The target was a leucine-rich repeat-containing N-terminal plant-type domain-containing protein from Pentapetalae, or possibly one domain of it. The site lay near the start of the chain, along a β-strand, its flanking loops and a short helical stretch.

Target sequence: MKKLKSITISHANLTGYITKHLNLNLTHIDFFGNKLRGKIPNSIMLLEDLDFLNLSSNALVGEIPTSFGDLISLQNLSLASNSLSRSILTSMSAIPGLVHNDLSSNQSNR

Starting minibinder, 79 residues: GMKISLELEDGIYVYLLEEEDEDGKPRYYAERERRDKNGNVIETKKLEITEEEAKNYLDLIEENPEAFMEAIIEEFKKQ

Folding the sequences together gives this model.
């Protein structure tokens, strides 16, 4: 079977939770502008080749997993406009190759 | 409109698209592209699908994106 490399799903009214069964070969994930809820799963750290992650404008909650520092390939991260908690900045400083990040409009903005 | 695209490792791209016709009514499509190593599109197939089929694909994406990918690829094999 062919392996999935990139997923873009935007403005599709996608609901529910981010699946824990992500394909390990993914390099690009863009779920911008949906209605996803729940926490970002720790299994996302298993995506060692992931270089682009956009989960902006959803209904995500909780803390960013501290294991995000293990995403050594990640260059672009957007988690803007969710309800993520105040401790997200500490986790982000550990990602060595990050070129762009956007964490605005979350509960951490207080 | 809604736009979904998936890239597979063999240079295959799969899309689920919502477009408006000249009367402003939504129409839904599944599309498959093959691109070479330079990103040039070398093959394209497009199939109009029903709104119900598009909604069923969205439900599948929520449960398992790999199953959605496989379902779309199998649909194009039937065409």
């Amino acid at each position: 079977m062919k392996k999935l490399k990139s997923i873009t799903i935007s403005h599709a009214n996608l609901t529910g939770y981010i699946t824990k069964h992500l394909n390990l070969n993914l390099t690009h994930i863009d779920f911008f502008g949906n209605k996803l809820r729940g926490k970002i799963p720790n299994s996302i750290m298993l995506l060692e080749d992931l270089d682009f992650l956009n989960l902006s404008s959803n209904a995500l909650v909780g803390e960013i997993p501290t294991s995000f520092g293990d995403l050594i390939s990640l260059q672009n991260l957007s988690l803007a406009s969710n309800s993520l908690s105040r401790s997200i900045l500490t986790s982000m400083s550990a990602i060595p190759g990050l070129v762009h990040n956007d964490l605005s409009s979350n509960q951490s903005n207080r | 409109g809604m736009k979904i695209s998936l890239e597979l490792e063999d240079g295959i791209y799969v899309y689920l698209l919502e477009e408006e016709d000249e009367d402003g009514k939504p129409r839904y499509y599944a599309e498959r592209e093959r691109r070479d190593k330079n990103g040039n599109v070398i093959e394209t197939k497009k199939l109009e699908i029903t709104e119900e089929e598009a909604k069923n694909y969205l439900d599948l994406i929520e449960e398992n994106p790999e199953a959605f990918m496989e379902a779309i690829i199998e649909e194009f094999k039937k065409q």

All structures and outcomes came from computation, and none was measured experimentally. Each variant was built on the current lead, initially the starting design, which could not be placed reliably on the target. Residues below are the binder's unless marked as the target's.

## Variant 1: E70Y

E70Y was predicted to be harmless but unproductive. An aromatic ring replaced a negative charge in helix 2, yet the binder still had no dependable placement, and the change was dropped.

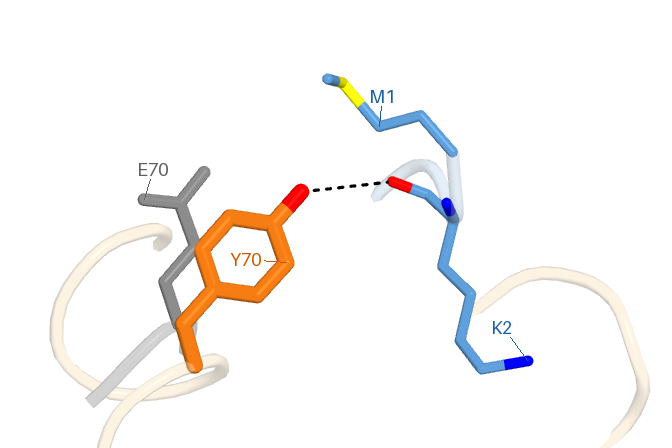
E70Y beside target Met1 and Lys2, with the old side chain gray, the new one orange and target residues blue. Dashes in these pictures mark polar contacts in a single prediction; some don't hold up in repeat predictions, and the text doesn't count them.

## Variant 2: E70L

E70L made no appreciable difference to the prediction. An aliphatic side chain settled the binding mode no better than the aromatic one had, so Glu70 stayed.

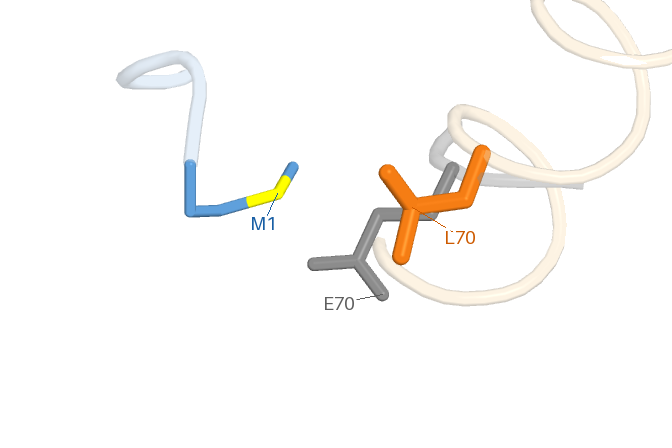
E70L with target Met1.

## Variant 3: I4S

I4S was predicted to be harmful and was discarded. Neither version docked convincingly, so contacts offered no explanation. Exchanging hydrophobic, β-branched isoleucine for small, polar serine may have destabilized strand 1.

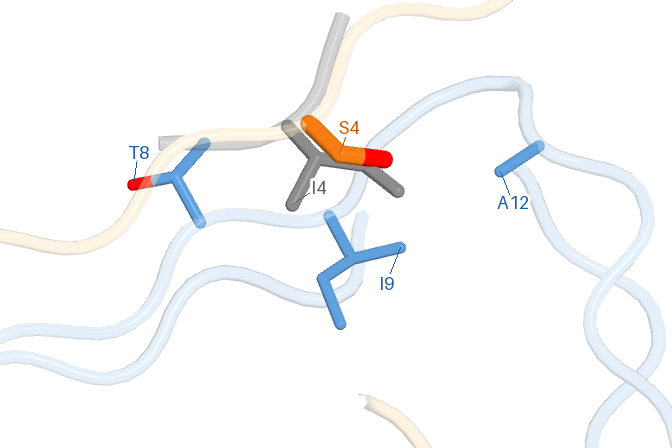
I4S with target Thr8, Ile9 and Ala12.

## Variant 4: E63Q

The prediction for E63Q was neutral. Removing this charge from helix 1 left the binder's placement unresolved, and the starting design remained the current lead.

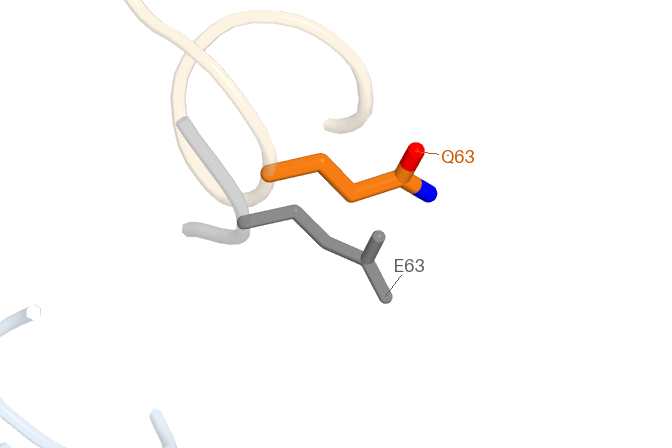
E63Q, with no target residue near enough to show.

## Variant 5: S5R

S5R was predicted to be very helpful and gave a new lead. The binder now took a definite position, with Arg5 in strand 1 hydrogen-bonded backbone to backbone with target Thr8. Serine has the same backbone groups, so that bond alone did not explain the gain. Arginine may have better supported the extended shape needed for strand pairing.

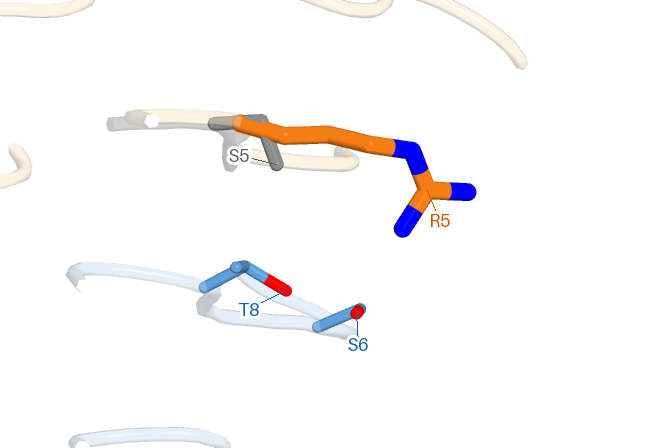
S5R with target Ser6 and Thr8.

## Variant 6: R5K/E62K

R5K/E62K was predicted to be harmful and was rejected. Lys5 preserved the backbone bond. In helix 1, Lys62 still lay against target Leu14 and Thr15 and bonded to the latter's backbone, but lost glutamate's other hydrogen bond to that threonine. A positive charge near target Lys20 may have been unfavorable, although neither change was tested alone.

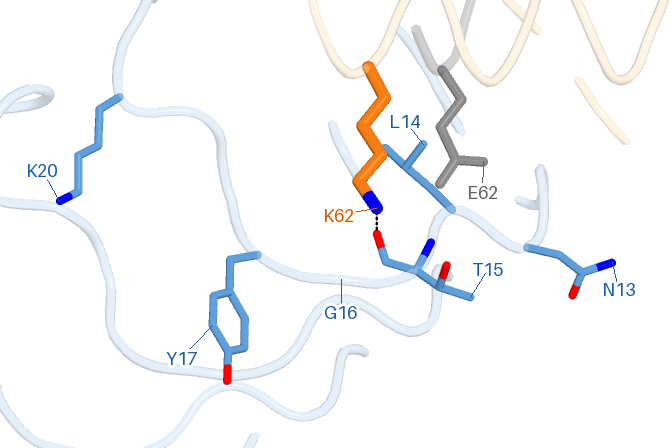
E62K with target Leu14, Thr15, Lys20 and their neighbors.

## Variant 7: L8F/I12T

Predicted to be helpful, L8F/I12T was carried forward. Leu8 in strand 1 had contacted target Leu4, whereas Phe8 spread across target Lys2, Lys3 and Leu4. In strand 2, Thr12 grazed target Lys2, where isoleucine had made no lasting contact. Pro65 and Met69 gained packing contacts as Lys3 and Glu66 lost theirs. The ring's broader surface plausibly contributed, but credit belonged to the pair.

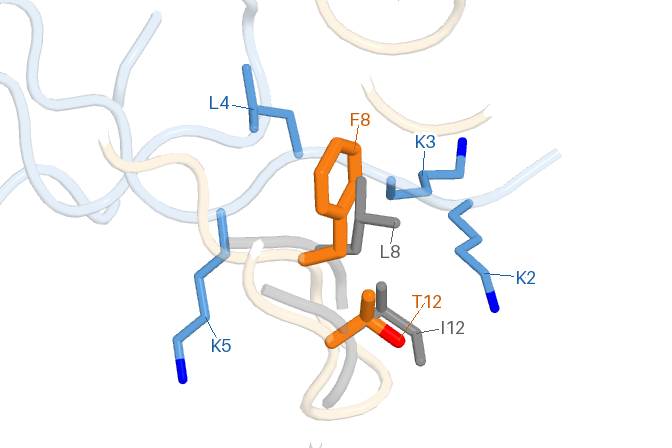
L8F/I12T with target Lys2, Lys3, Leu4 and Lys5.

## Variant 8: E7A

E7A was predicted to be harmless, with no gain to keep. Alanine gave up a salt bridge to target Lys5 but retained the backbone bonds to target Lys5 and Ser6. Strand pairing seemed to matter more here than charge.

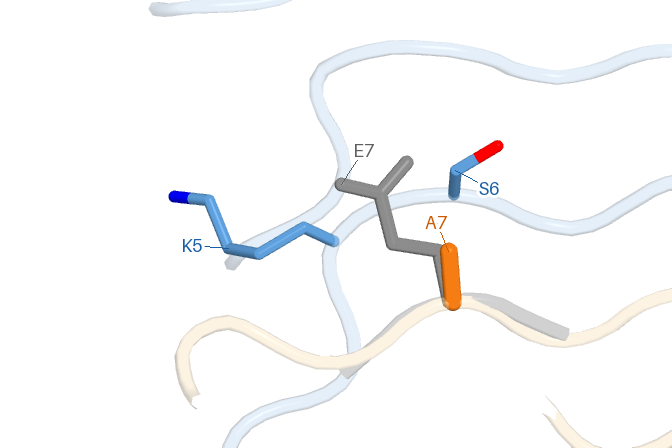
E7A with target Lys5 and Ser6.

## Variant 9: I73K

I73K left the prediction essentially unchanged and was not adopted. Ile73 in helix 2 had only brushed target Lys2, and lysine made no persistent contact, so there was probably little to lose.

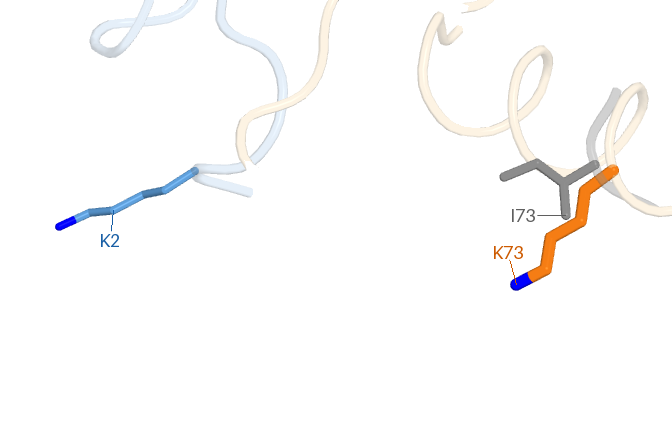
I73K with target Lys2.

## Variant 10: G1S/I73E

G1S/I73E was predicted to be helpful and joined the current lead. Glu73 turned a glancing contact with target Lys2 into a salt bridge, while Ser1, like glycine, only skimmed target Ser10 and His11. The new charge pair was the likelier cause, though it was not isolated.

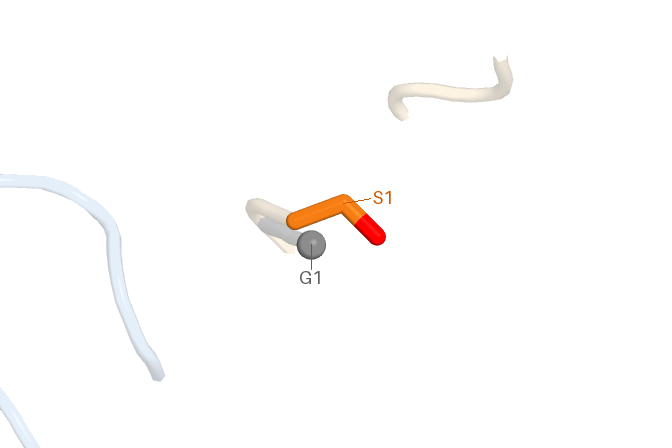
G1S, with no target residue close enough to draw.

## Variant 11: I4L/E70Q

I4L/E70Q was predicted to be very harmful and was discarded. Leu4 still met target Ile9, and position 70 remained off the interface. Nearby, Met2 lost its packing against target Ala12, and Lys3 gained a bond to the backbone of target His11. Losing β-branching at position 4 may have distorted the start of strand 1, but a role for Gln70 could not be excluded.

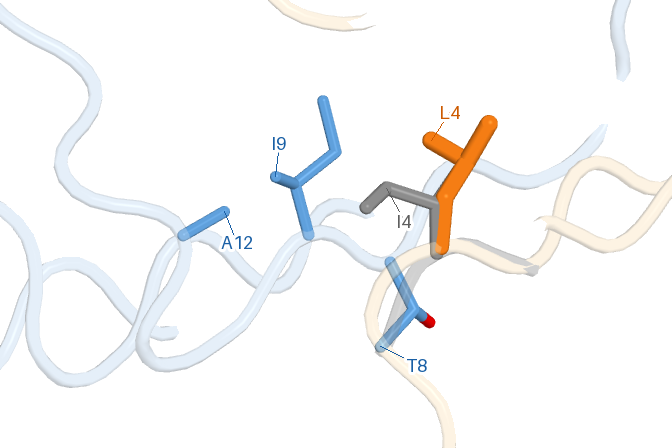
I4L with target Thr8, Ile9 and Ala12.

## Variant 12: D59A/I61L

D59A/I61L was predicted to be harmless, and the current lead stood. In helix 1, neither residue at position 59 engaged the target, while Leu61 took over isoleucine's contact with target Ile9. Either hydrophobic shape apparently served there.

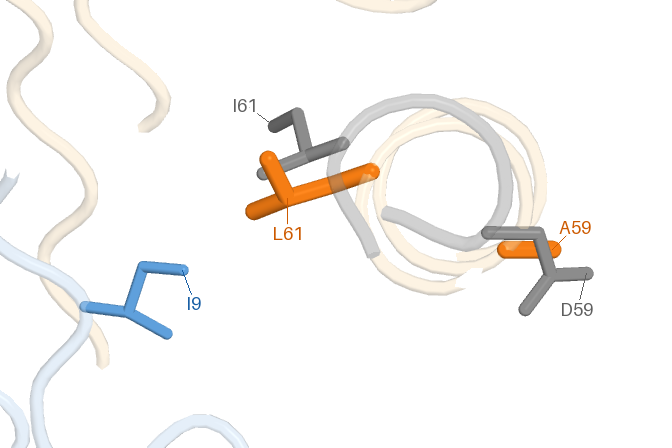
D59A/I61L with target Ile9.

## Variant 13: I4V

I4V was predicted to be helpful and was kept. Valine maintained the contact with target Ile9, and Glu62 gained a salt bridge to target Lys20. Valine is β-branched like isoleucine but smaller, so it may have preserved the strand while letting helix 1 sit more favorably.

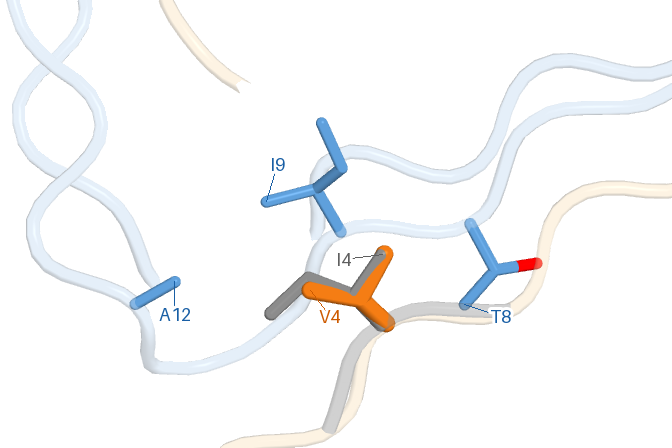
I4V with target Thr8, Ile9 and Ala12.

## Variant 14: V14L/E62Q

V14L/E62Q had a neutral predicted effect and was set aside. Position 14 in strand 2 stayed out of the interface. Gln62 lost the contacts with target Lys20, His21 and the Thr15 side chain, but held on to target Leu14 and the Thr15 backbone. New contacts between Glu9 and target Asn25 may have offset the losses.

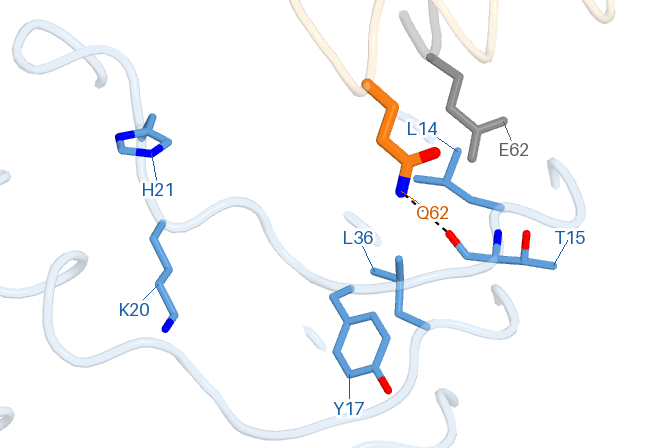
E62Q with target Leu14, Thr15, Lys20, His21 and nearby residues.

## Variant 15: E62Q/P65I

E62Q/P65I was predicted to be harmless but did not displace the current lead. Gln62 shed the same contacts as before. In helix 2, Pro65 had rested on target Leu4, whereas isoleucine only grazed target Leu4 and Ile7. Leu58 gained packing against target Ile9 and Leu14, perhaps in compensation. Again, the salt bridge at position 62 looked dispensable.

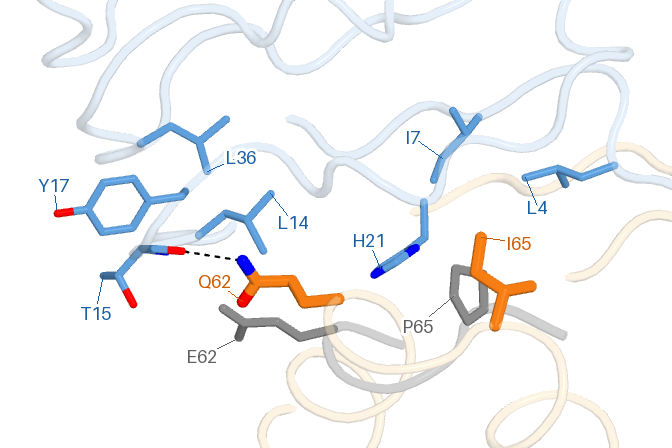
E62Q/P65I with target residues including Leu4, Ile7, Leu14 and Thr15.

## Variant 16: E66P

The prediction marked E66P as harmful, and Glu66 stayed. Light contacts with target Lys2 and Leu4 gave way to packing against target Met1, while Met2, Asp10 and Ile61 lost packing elsewhere. Proline's constrained backbone may have shifted helix 2 and disturbed the wider fit.

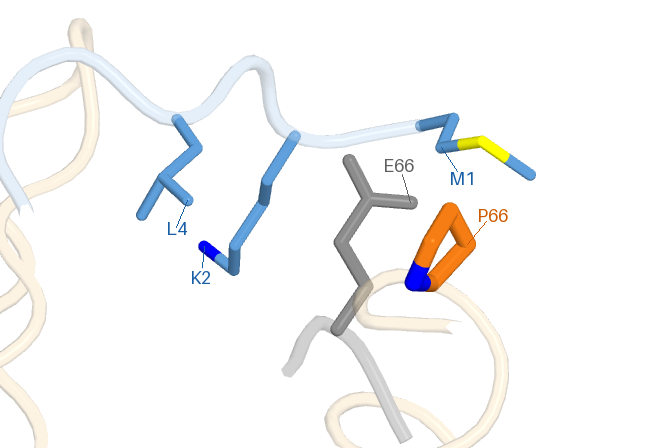
E66P with target Met1, Lys2 and Leu4.

## Variant 17: M2Q/K3H

M2Q/K3H was predicted to be very harmful and was rejected. Met2, in the loop before strand 1, had lain against target His11 and Ala12, but polar glutamine found no stable partner. His3 kept the backbone pairing with target Ser10 and added contacts with target Ser10 and His11. Losing methionine's packing was therefore the more plausible cause, though unproven.

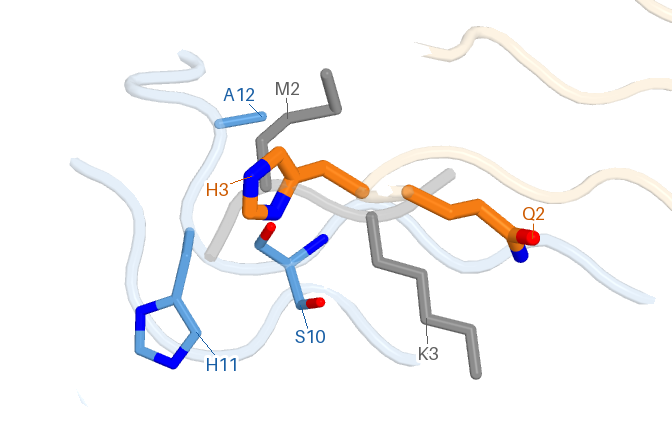
M2Q/K3H with target Ser10, His11 and Ala12.

## Variant 18: M2F/L58N

Predicted to be strongly harmful, M2F/L58N was dropped. Both original side chains had covered target Ala12. Phe2 instead met target Thr8, and Asn58 in helix 1 scarcely reached target Leu14. The salt bridges from Glu62 and Glu73 also disappeared. Uncovering this hydrophobic spot probably loosened the interface, although either change could have been responsible.

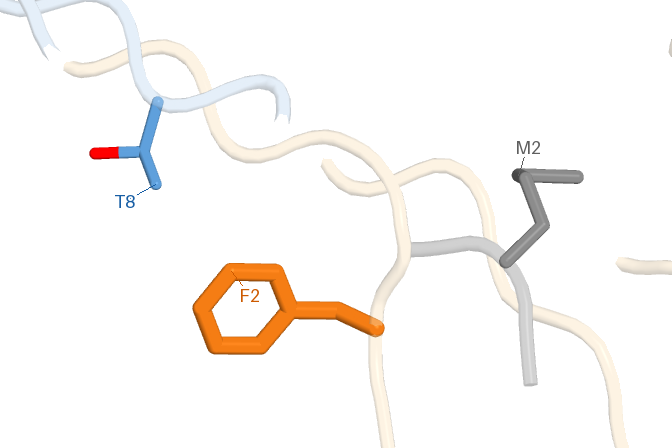
M2F with target Thr8, the old binder overlaid on the new pose.

## Variant 19: K3A/L6H

K3A/L6H was predicted to be very harmful and was not kept. Lys3 had paired with target Ser10, and Leu6 had nestled against target Leu4 and Ile7, but now the binder could not be placed reliably. Polar histidine may have suited that hydrophobic patch poorly, and alanine may have weakened the strand.

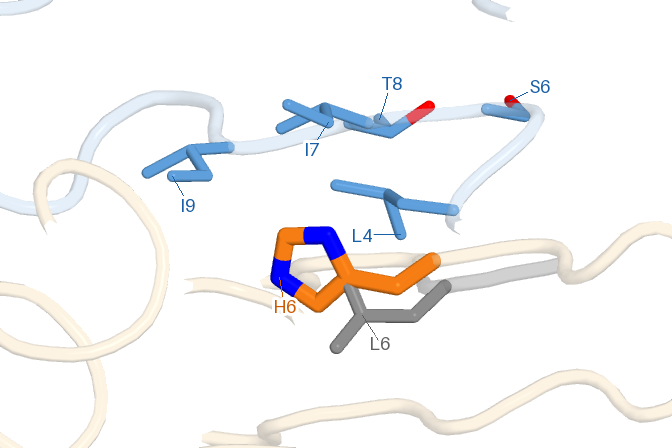
L6H with target Leu4, Ser6, Ile7, Thr8 and Ile9.

## The final design and what the target favored

The best design was variant 13, which carried G1S/I4V/S5R/L8F/I12T/I73E. It had a confidently modelled interface and was predicted to be far better than the start.

Final sequence: SMKVRLEFEDGTYVYLLEEEDEDGKPRYYAERERRDKNGNVIETKKLEITEEEAKNYLDLIEENPEAFMEAIEEEFKKQ

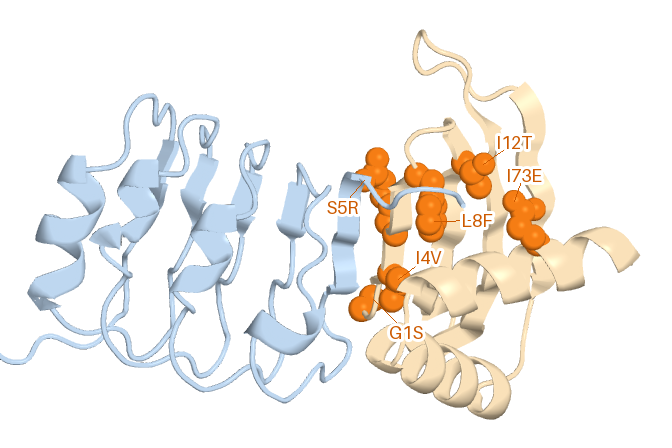
The final complex, with the target pale blue, the binder pale orange and side chains changed from the start as orange spheres.

The predictions favored a binder strand paired with the target's, through backbone bonds from positions 3, 5, 7 and 9. Arginine at position 5 brought the large gain, whereas the charge at position 7 was expendable. Hydrophobic side chains accompanied this pairing: Met2 and Leu58 on target Ala12, small β-branched Val4 and either isoleucine or leucine at position 61 on target Ile9, and Leu6, aromatic Phe8 and Pro65 around target Leu4.

Polar groups were favored at the ends of the site. Acidic Asp10 and Glu73, along with Thr12, engaged target Lys2, while glutamate or glutamine at position 62 met target Leu14 and Thr15.

The predictions disfavored serine at position 4 and proline at 66. With less certainty, because these came in pairs, they also argued against replacing Met2, placing polar residues at 6 or 58, and using leucine at 4 or lysine at 62.